# Mutating a nanobody against a B12-binding domain-containing protein

The target, a B12-binding domain-containing protein: MTPEEILRGLYDETLVGNGPRVLELTHEALGQGMEPQTLLFDALIPSLEEVGARFERGDFFVPEMLVAGRAMAGAMEVLRPLLADTGVETVGTFLMGTVKGDVHDIGKNLVNIML

The starting nanobody, numbered sequentially rather than by an antibody scheme: QVQLQESGGGLVQAGGSLRLSCAASGSIFSISSVGWYRQAPGKEREFVAGILVVDVTKYADSVKGRFTISRDNAKNTVYLQMNSLKPEDTAVYYCAVLRSGGGYLGLRNPDNLDYWGQGTQVTVSS

A model of the two together, with the target as the first chain:
Amino acid sequence: MTPEEILRGLYDETLVGNGPRVLELTHEALGQGMEPQTLLFDALIPSLEEVGARFERGDFFVPEMLVAGRAMAGAMEVLRPLLADTGVETVGTFLMGTVKGDVHDIGKNLVNIML
Amino acid sequence: QVQLQESGGGLVQAGGSLRLSCAASGSIFSISSVGWYRQAPGKEREFVAGILVVDVTKYADSVKGRFTISRDNAKNTVYLQMNSLKPEDTAVYYCAVLRSGGGYLGLRNPDNLDYWGQGTQVTVSS
Repeated sequence: MTPEEILRGLYDETLVGNGPRVLELTHEALGQGMEPQTLLFDALIPSLEEVGARFERGDFFVPEMLVAGRAMAGAMEVLRPLLADTGVETVGTFLMGTVKGDVHDIGKNLVNIML
Repeated sequence: QVQLQESGGGLVQAGGSLRLSCAASGSIFSISSVGWYRQAPGKEREFVAGILVVDVTKYADSVKGRFTISRDNAKNTVYLQMNSLKPEDTAVYYCAVLRSGGGYLGLRNPDNLDYWGQGTQVTVSS
């Protein structure tokens, strides 16, 4: 699979809560040398932000949020140790910047809970 | 090796519209996050709009609701549709590409961008 196909897959499968497929795509990406921060910031976080937006619009409800959150949590068990190797200050600065920039966004709150 | 070229700038009256285009010399837009930035005389270059690899869009508060970023990977082009233009929107507009996985936070800081266009002037008269 190409990097674009993997990122779109991670986005789409996290959005619908397909944890097994999210985990497969996470391992495929890492196996071909994709950076863990690319998976997180370019696919997984945007996916949970869309979950939050759909919940705010009334298109998603609590069950959809829970299954999407569980799918991302599965990926984060693999990614979190690898992200620690990229430098704590960089990851911490990004998380704080994201929260301060969109504090009223339910999607941002979901991401922070999962991280 | 990658070259970015903006076009579509010009002079327009307040309340008018323009569409900016950013064409790339390679197929970079399908695997990159892309941002539009602007710089008024004597000011720092500032973020305007961005589109992530997965087509999620983000906007500066000053342009939200008026500007729309979009991507056409078949044409290797990113667009900025600018409506309801104000004199405050007068600036040189640049497109830029972030290939590393910085997401939206990476796009917010112009110092993080890997490739820049040459810029196109937008002038909004009252």

All structures and effects here come from comparing computed models of the interface, not from measurement.

## Trial 1: S100L and L105R

Q: What do S100L and L105R, both in the binder's CDR3, do?

A: They are predicted to be helpful. Ser100 only grazes target Asp42, whereas Leu100 rests against target Leu7 and Thr38, plausibly burying more nonpolar surface. Residue 105 moves from target Phe94 to Thr98, and binder Val53 loses its contact with Leu7. Neither mutation can be credited alone, and both enter the working design.

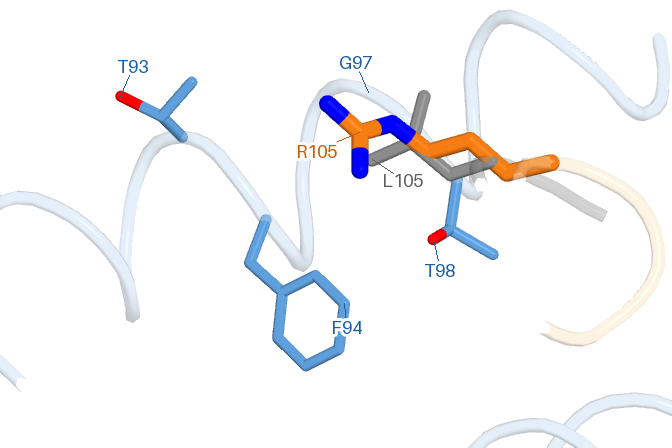
L105R near target Phe94 and Thr98, with the old side chain gray, the new one orange and target residues blue. Here and below, any dashes link polar atoms that lie close in one sampled model; some don't hold up in repeat predictions, and the text doesn't count them.

## Trial 2: K58I and G103R

Q: How does the working design take K58I in CDR2 with G103R in CDR3?

A: The modelled interaction gets much weaker. Lys58 forms a salt bridge with target Glu49, which isoleucine cannot do, and the Gly103 backbone hydrogen-bonds to target Asp42. The variant has no reliable placement, so damage to either contact is an inference.

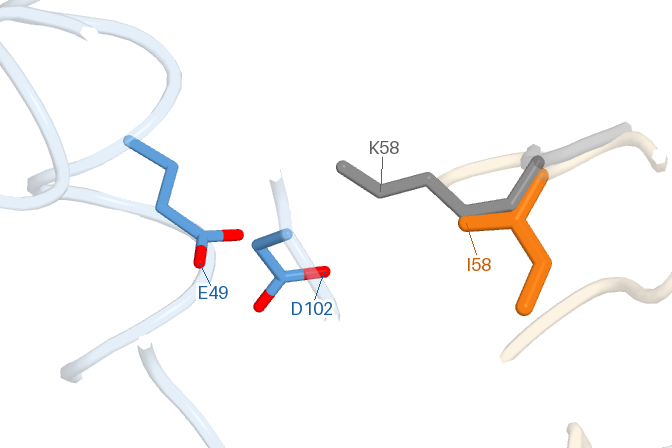
K58I laid onto the earlier pose, near target Glu49 and Asp102.

## Trial 3: D55T and R105Y

Q: What follows from D55T in CDR2 together with R105Y?

A: The pair is predicted to be very harmful. Threonine lacks the charge that pairs Asp55 with target Arg8, and tyrosine puts a rigid ring where Arg105 meets target Thr98. The missing charge is a plausible cause, but the new contacts are uncertain.

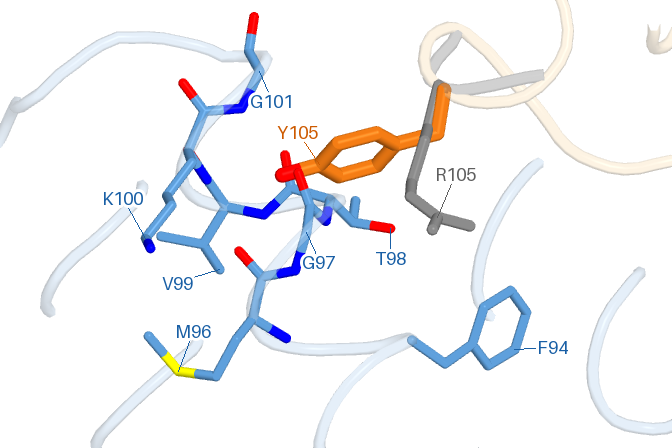
R105Y laid onto the earlier pose, near target Phe94, Met96 and Thr98.

## Trial 4: V54P and G102K

Q: What happens with V54P in CDR2 and G102K in CDR3?

A: The modelled interaction becomes far weaker, with no dependable pose. Val54 nestles among target Leu7, Arg8 and Tyr11, while Gly102 only brushes target Phe41 and Asp42. Proline restricts the backbone and may distort a well-seated loop, though the lysine could also contribute.

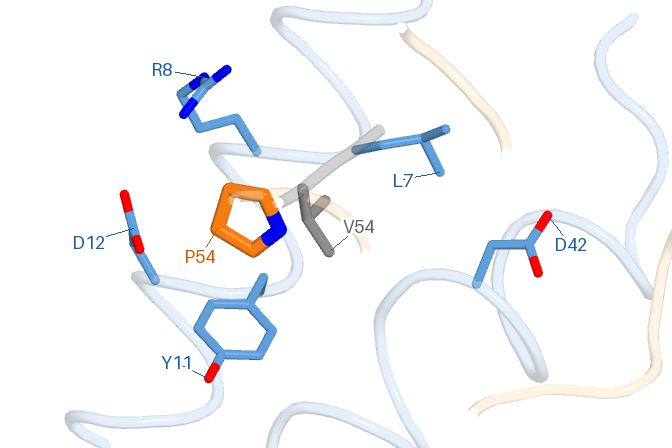
V54P beside target Leu7, Arg8 and Tyr11.

## Trial 5: D55S and L100N

Q: How do D55S and L100N fare?

A: They are predicted to be strongly harmful. Serine cannot keep Asp55's salt bridge to target Arg8, and asparagine brings a polar amide where Leu100 meets target Leu7 and Thr38. Either change could explain why the binder is no longer placed with confidence.

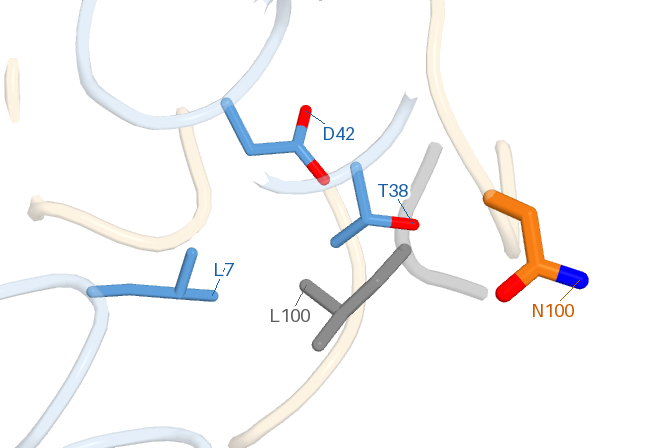
L100N beside target Leu7, Thr38 and Asp42.

## Trial 6: G101Q and R105T

Q: What is the effect of G101Q and R105T in CDR3?

A: The modelled interaction gets much weaker, and its geometry is unclear. Gly101 hydrogen-bonds through its backbone to target Asp42, perhaps using a conformation that other residues adopt less easily. Threonine also has less reach than Arg105, which lies against target Thr98.

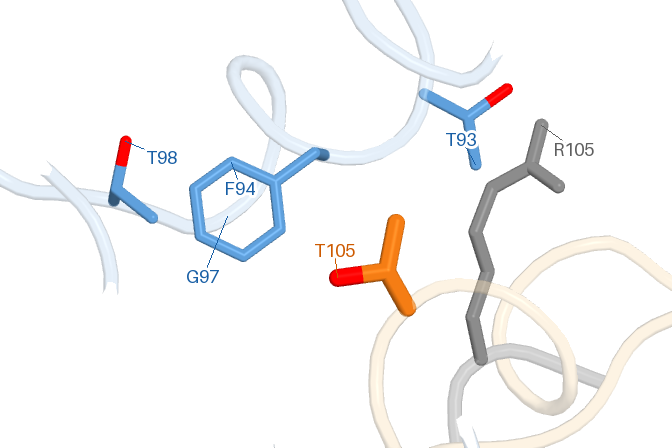
R105T near target Phe94 and Thr98.

## Trial 7: G103N and Y104S

Q: What comes of the neighbouring mutations G103N and Y104S?

A: They are predicted to be harmful. Asn103 trades glycine's backbone bond to target Asp42 for contact with Gln37 and Phe41. Tyr104 has no lasting partner, whereas Ser104 hydrogen-bonds to Asp42 and the Phe41 backbone. Binder Val53 and Val56 also gain contact with target Leu7 and Pro46, respectively.

However, binder Leu52 leaves Pro46, Leu100 leaves Leu7, and Lys58 loses its salt bridge to target Glu49. The new hydrogen bonds apparently do not repay those losses.

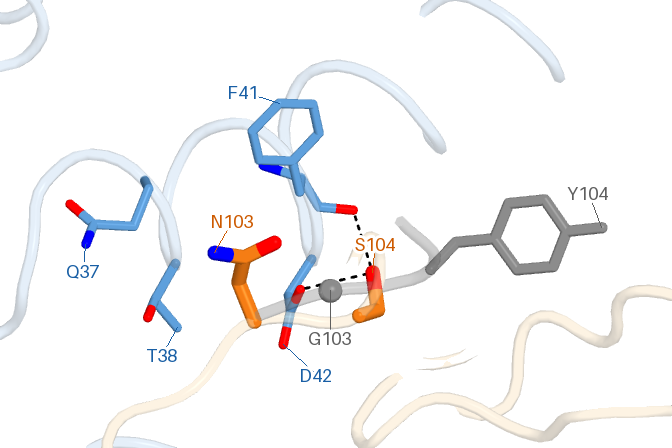
G103N and Y104S near target Gln37, Phe41 and Asp42, with the old binder laid onto the new pose.

## Trial 8: L100R and R108L

Q: What do L100R and R108L change in CDR3?

A: The modelled interaction gets weaker. Leu100 sits against target Leu7 and Thr38, but Arg100 only skims Thr38. Binder residue 108 makes no consistent contact in either form, so lost packing at 100 is the likelier cause. A new backbone hydrogen bond from binder Val54 to target Arg8 does not appear to compensate.

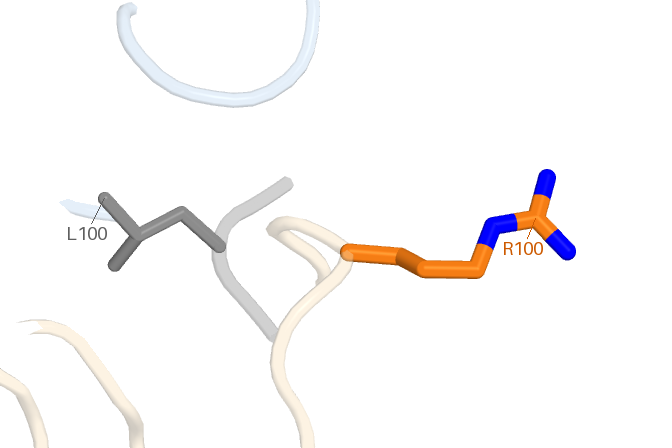
L100R, with the old binder laid onto the new pose and no target residue near enough to draw.

## Trial 9: V56W and G102R

Q: What about V56W in CDR2 with G102R?

A: The pair is predicted to be harmless but no real gain, so it is not kept. Val56 contacts target Tyr11, and the larger Trp56 also reaches Pro46 and Glu49. Arg102, like glycine, only brushes target Phe41 and Asp42. Binder Val54 gains contact with target Ala43, while Lys58 loses its salt bridge, so the changes may cancel.

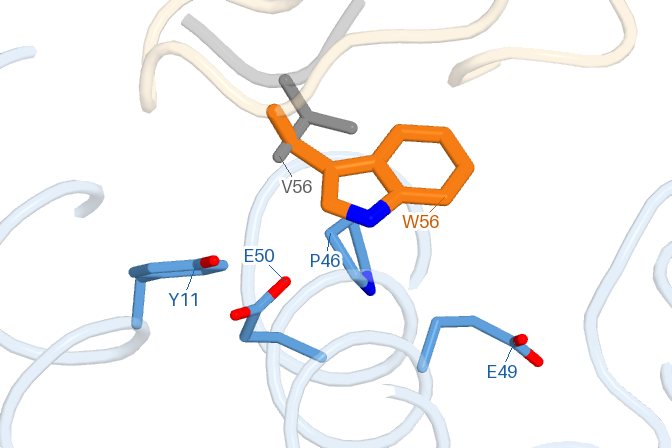
V56W beside target Tyr11, Pro46 and Glu49.

## Trial 10: V53W and K58I

Q: How does CDR2 respond to V53W and K58I?

A: The modelled interaction gets far weaker, with no trustworthy pose. Val53 lies against target Glu4, and its backbone hydrogen-bonds to target Arg8. Tryptophan may crowd that spot, but K58I also removes the charge facing target Glu49 and is shared with the large loss in trial 2.

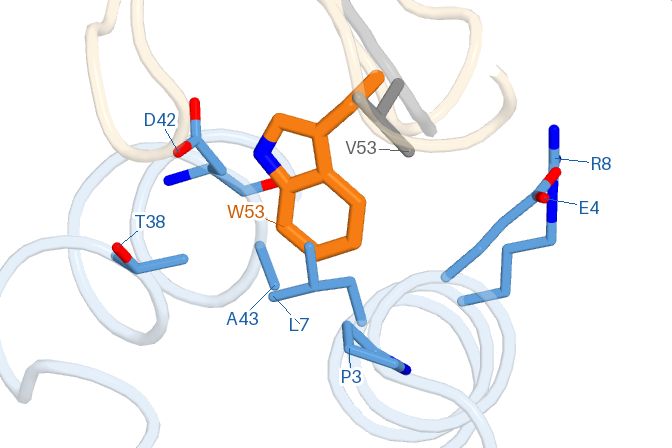
V53W laid onto the earlier pose, near target Glu4, Leu7 and Arg8.

## Trial 11: G101L and G102S

Q: What if adjacent glycines gain side chains through G101L and G102S?

A: The result is predicted to be very harmful. Gly101 supplies a backbone bond to target Asp42, whereas Gly102 makes only glancing contact. The new arrangement is uncertain, but as in trial 6, a side chain at 101 may disturb the loop.

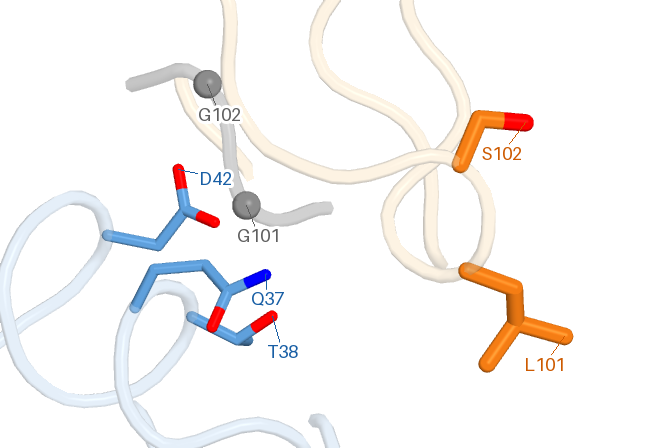
G101L and G102S laid onto the earlier pose, near target Gln37, Thr38 and Asp42.

## Trial 12: G103R and Y104S

Q: What does G103R do when paired with Y104S?

A: The modelled interaction gets much weaker, leaving no credible pose. Trial 7 has the same serine with asparagine at 103 and loses less. This suggests that the long, charged arginine fits especially poorly where the Gly103 backbone meets target Asp42.

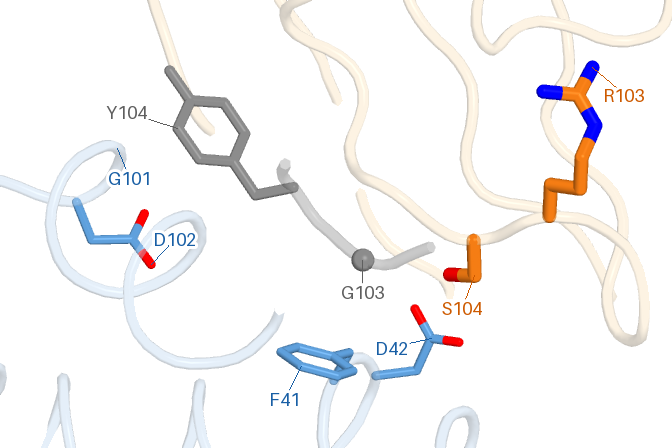
G103R and Y104S laid onto the earlier pose, near target Phe41 and Asp42.

## Trial 13: K58S and L100F

Q: Where do K58S and L100F lead?

A: They are predicted to be strongly harmful. Serine cannot form a salt bridge with target Glu49, and phenylalanine, though nonpolar, may be too bulky for leucine's place by target Leu7 and Thr38. The contacts are too uncertain to favor either explanation.

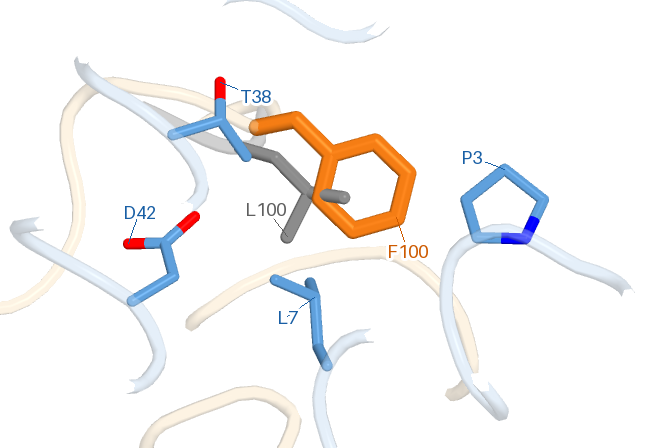
L100F near target Pro3, Leu7 and Thr38.

## Trial 14: L52Q and V54T

Q: What happens when L52Q and V54T make CDR2 more polar?

A: The modelled interaction becomes far weaker, and the binder finds no convincing position. Leu52 covers target Pro46, and Val54 lies against target Leu7, Arg8 and Tyr11. Polar groups there would probably shed water without gaining good hydrogen-bond partners.

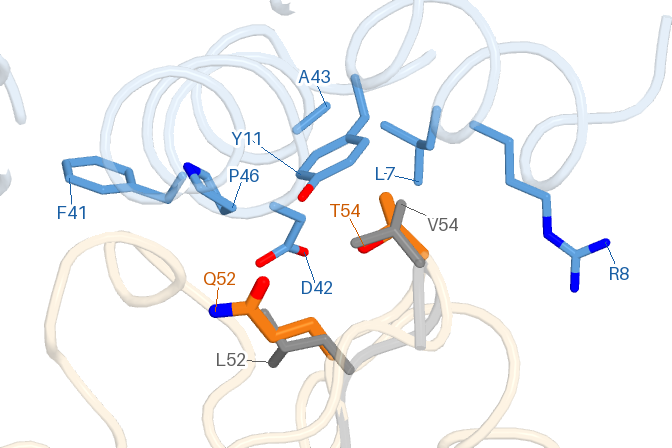
L52Q and V54T near target Leu7, Tyr11 and Pro46.

## Trial 15: G101H and G102R

Q: How do G101H and G102R act together?

A: They are predicted to be very harmful, and the pose is unreliable. Arg102 is tolerated alongside V56W in trial 9, so suspicion falls on His101. Its ring may keep the backbone from approaching target Asp42 as glycine does.

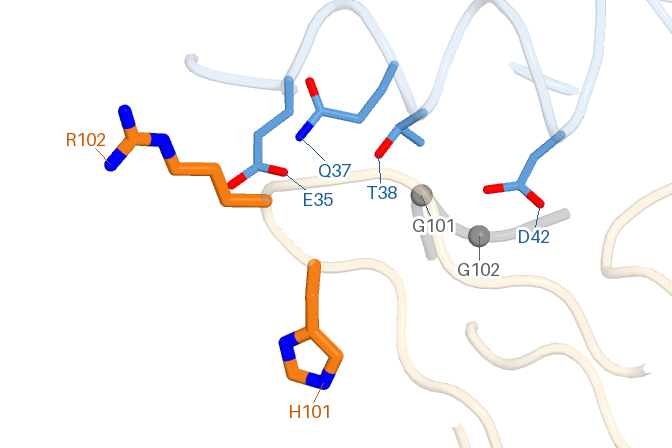
G101H and G102R laid onto the earlier pose, near target Gln37, Thr38 and Asp42.

## Trial 16: V56S and G102A

Q: What results from V56S and G102A?

A: The modelled interaction gets stronger, and both mutations join the working design. Val56 rests on target Tyr11, whereas Ser56 only skims Tyr11 and Pro46. Ala102 keeps glycine's faint contact with target Phe41 and Asp42. These contacts do not explain the gain.

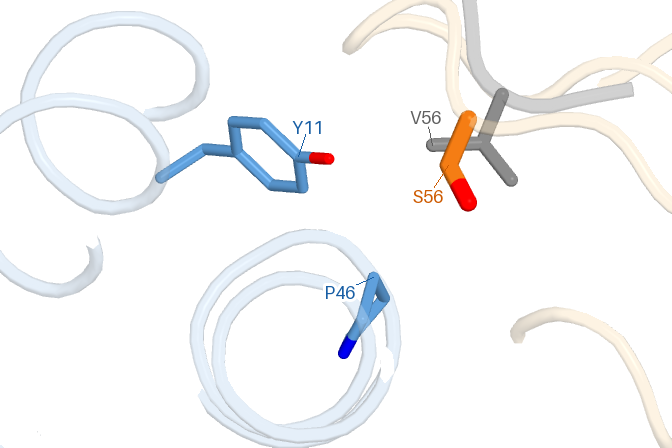
V56S beside target Tyr11 and Pro46.

## Trial 17: S56T and G101P

Q: How does the working design respond to S56T and G101P?

A: The pair is predicted to be strongly harmful, with no clear placement. Threonine adds just a methyl group to Ser56, which has little contact with the target. Proline is the likelier culprit, since it constrains the backbone and removes its amide hydrogen where Gly101 bonds to target Asp42.

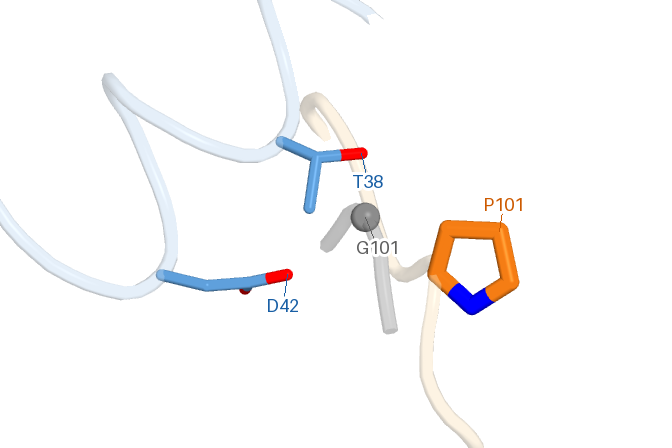
G101P beside target Thr38 and Asp42.

## Trial 18: Y104F and R105N

Q: What do Y104F and R105N do?

A: They are predicted to be helpful, and both are kept. Phe104, like the tyrosine it replaces, only grazes target Glu49. Arg105, which by now leans on target Phe94, gives way to an asparagine in light contact with Phe41 and Phe94. No firm new contact accounts for the improvement.

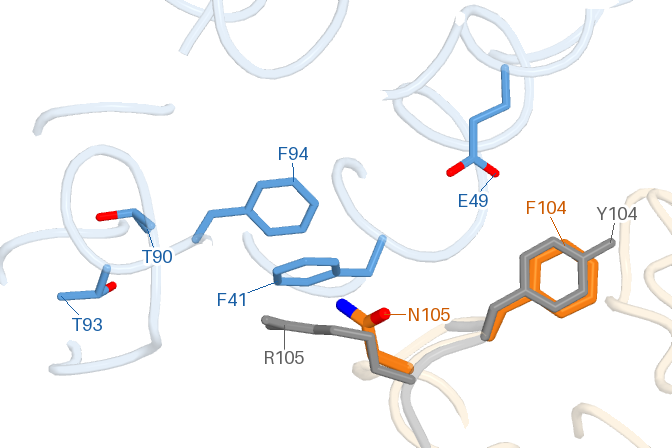
Y104F and R105N near target Phe41, Glu49 and Phe94.

## The resulting design

The best design carries V56S, S100L, G102A, Y104F and L105N. Its modelled interaction is far stronger than the starting nanobody's, and its interface is predicted with confidence.

Its sequence: QVQLQESGGGLVQAGGSLRLSCAASGSIFSISSVGWYRQAPGKEREFVAGILVVDSTKYADSVKGRFTISRDNAKNTVYLQMNSLKPEDTAVYYCAVLRLGAGFNGLRNPDNLDYWGQGTQVTVSS

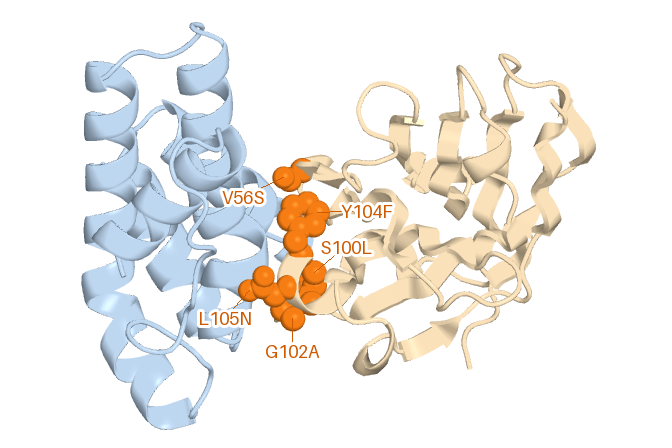
The whole final complex, with the target pale blue, the binder pale orange and side chains that differ from the start as orange spheres.

## What this target wants from a binder

Every trial pairs two mutations, so preferences at single positions are inferences.

In CDR2, the predictions favor aliphatic side chains against the target's helices: binder Leu52 on target Pro46, Val54 on Leu7 and Tyr11, and Val53 on Glu4, with its backbone bonded to Arg8. They also favor complementary charges, with binder Asp55 facing target Arg8 and Lys58 facing Glu49, although trial 9 loses the latter bridge at no net cost. Framework Asn73, never mutated, adds a hydrogen bond to target Glu4.

In CDR3, they favor leucine at 100, which ends up against target Thr38 and Asp42, and glycines at 101 and 103, whose backbones bond to Asp42. Binder positions 56, 102, 104 and 105 end with only light contacts and offer the most room for change. Serine, alanine, phenylalanine and asparagine, respectively, are the best combination tried there.

The predictions argue against replacing binder Gly101 or Gly103, removing the charges at 55 or 58, making 52 and 54 polar, or putting a polar, charged or aromatic residue at 100. Tryptophan at 53 and proline at 54 also accompany large losses.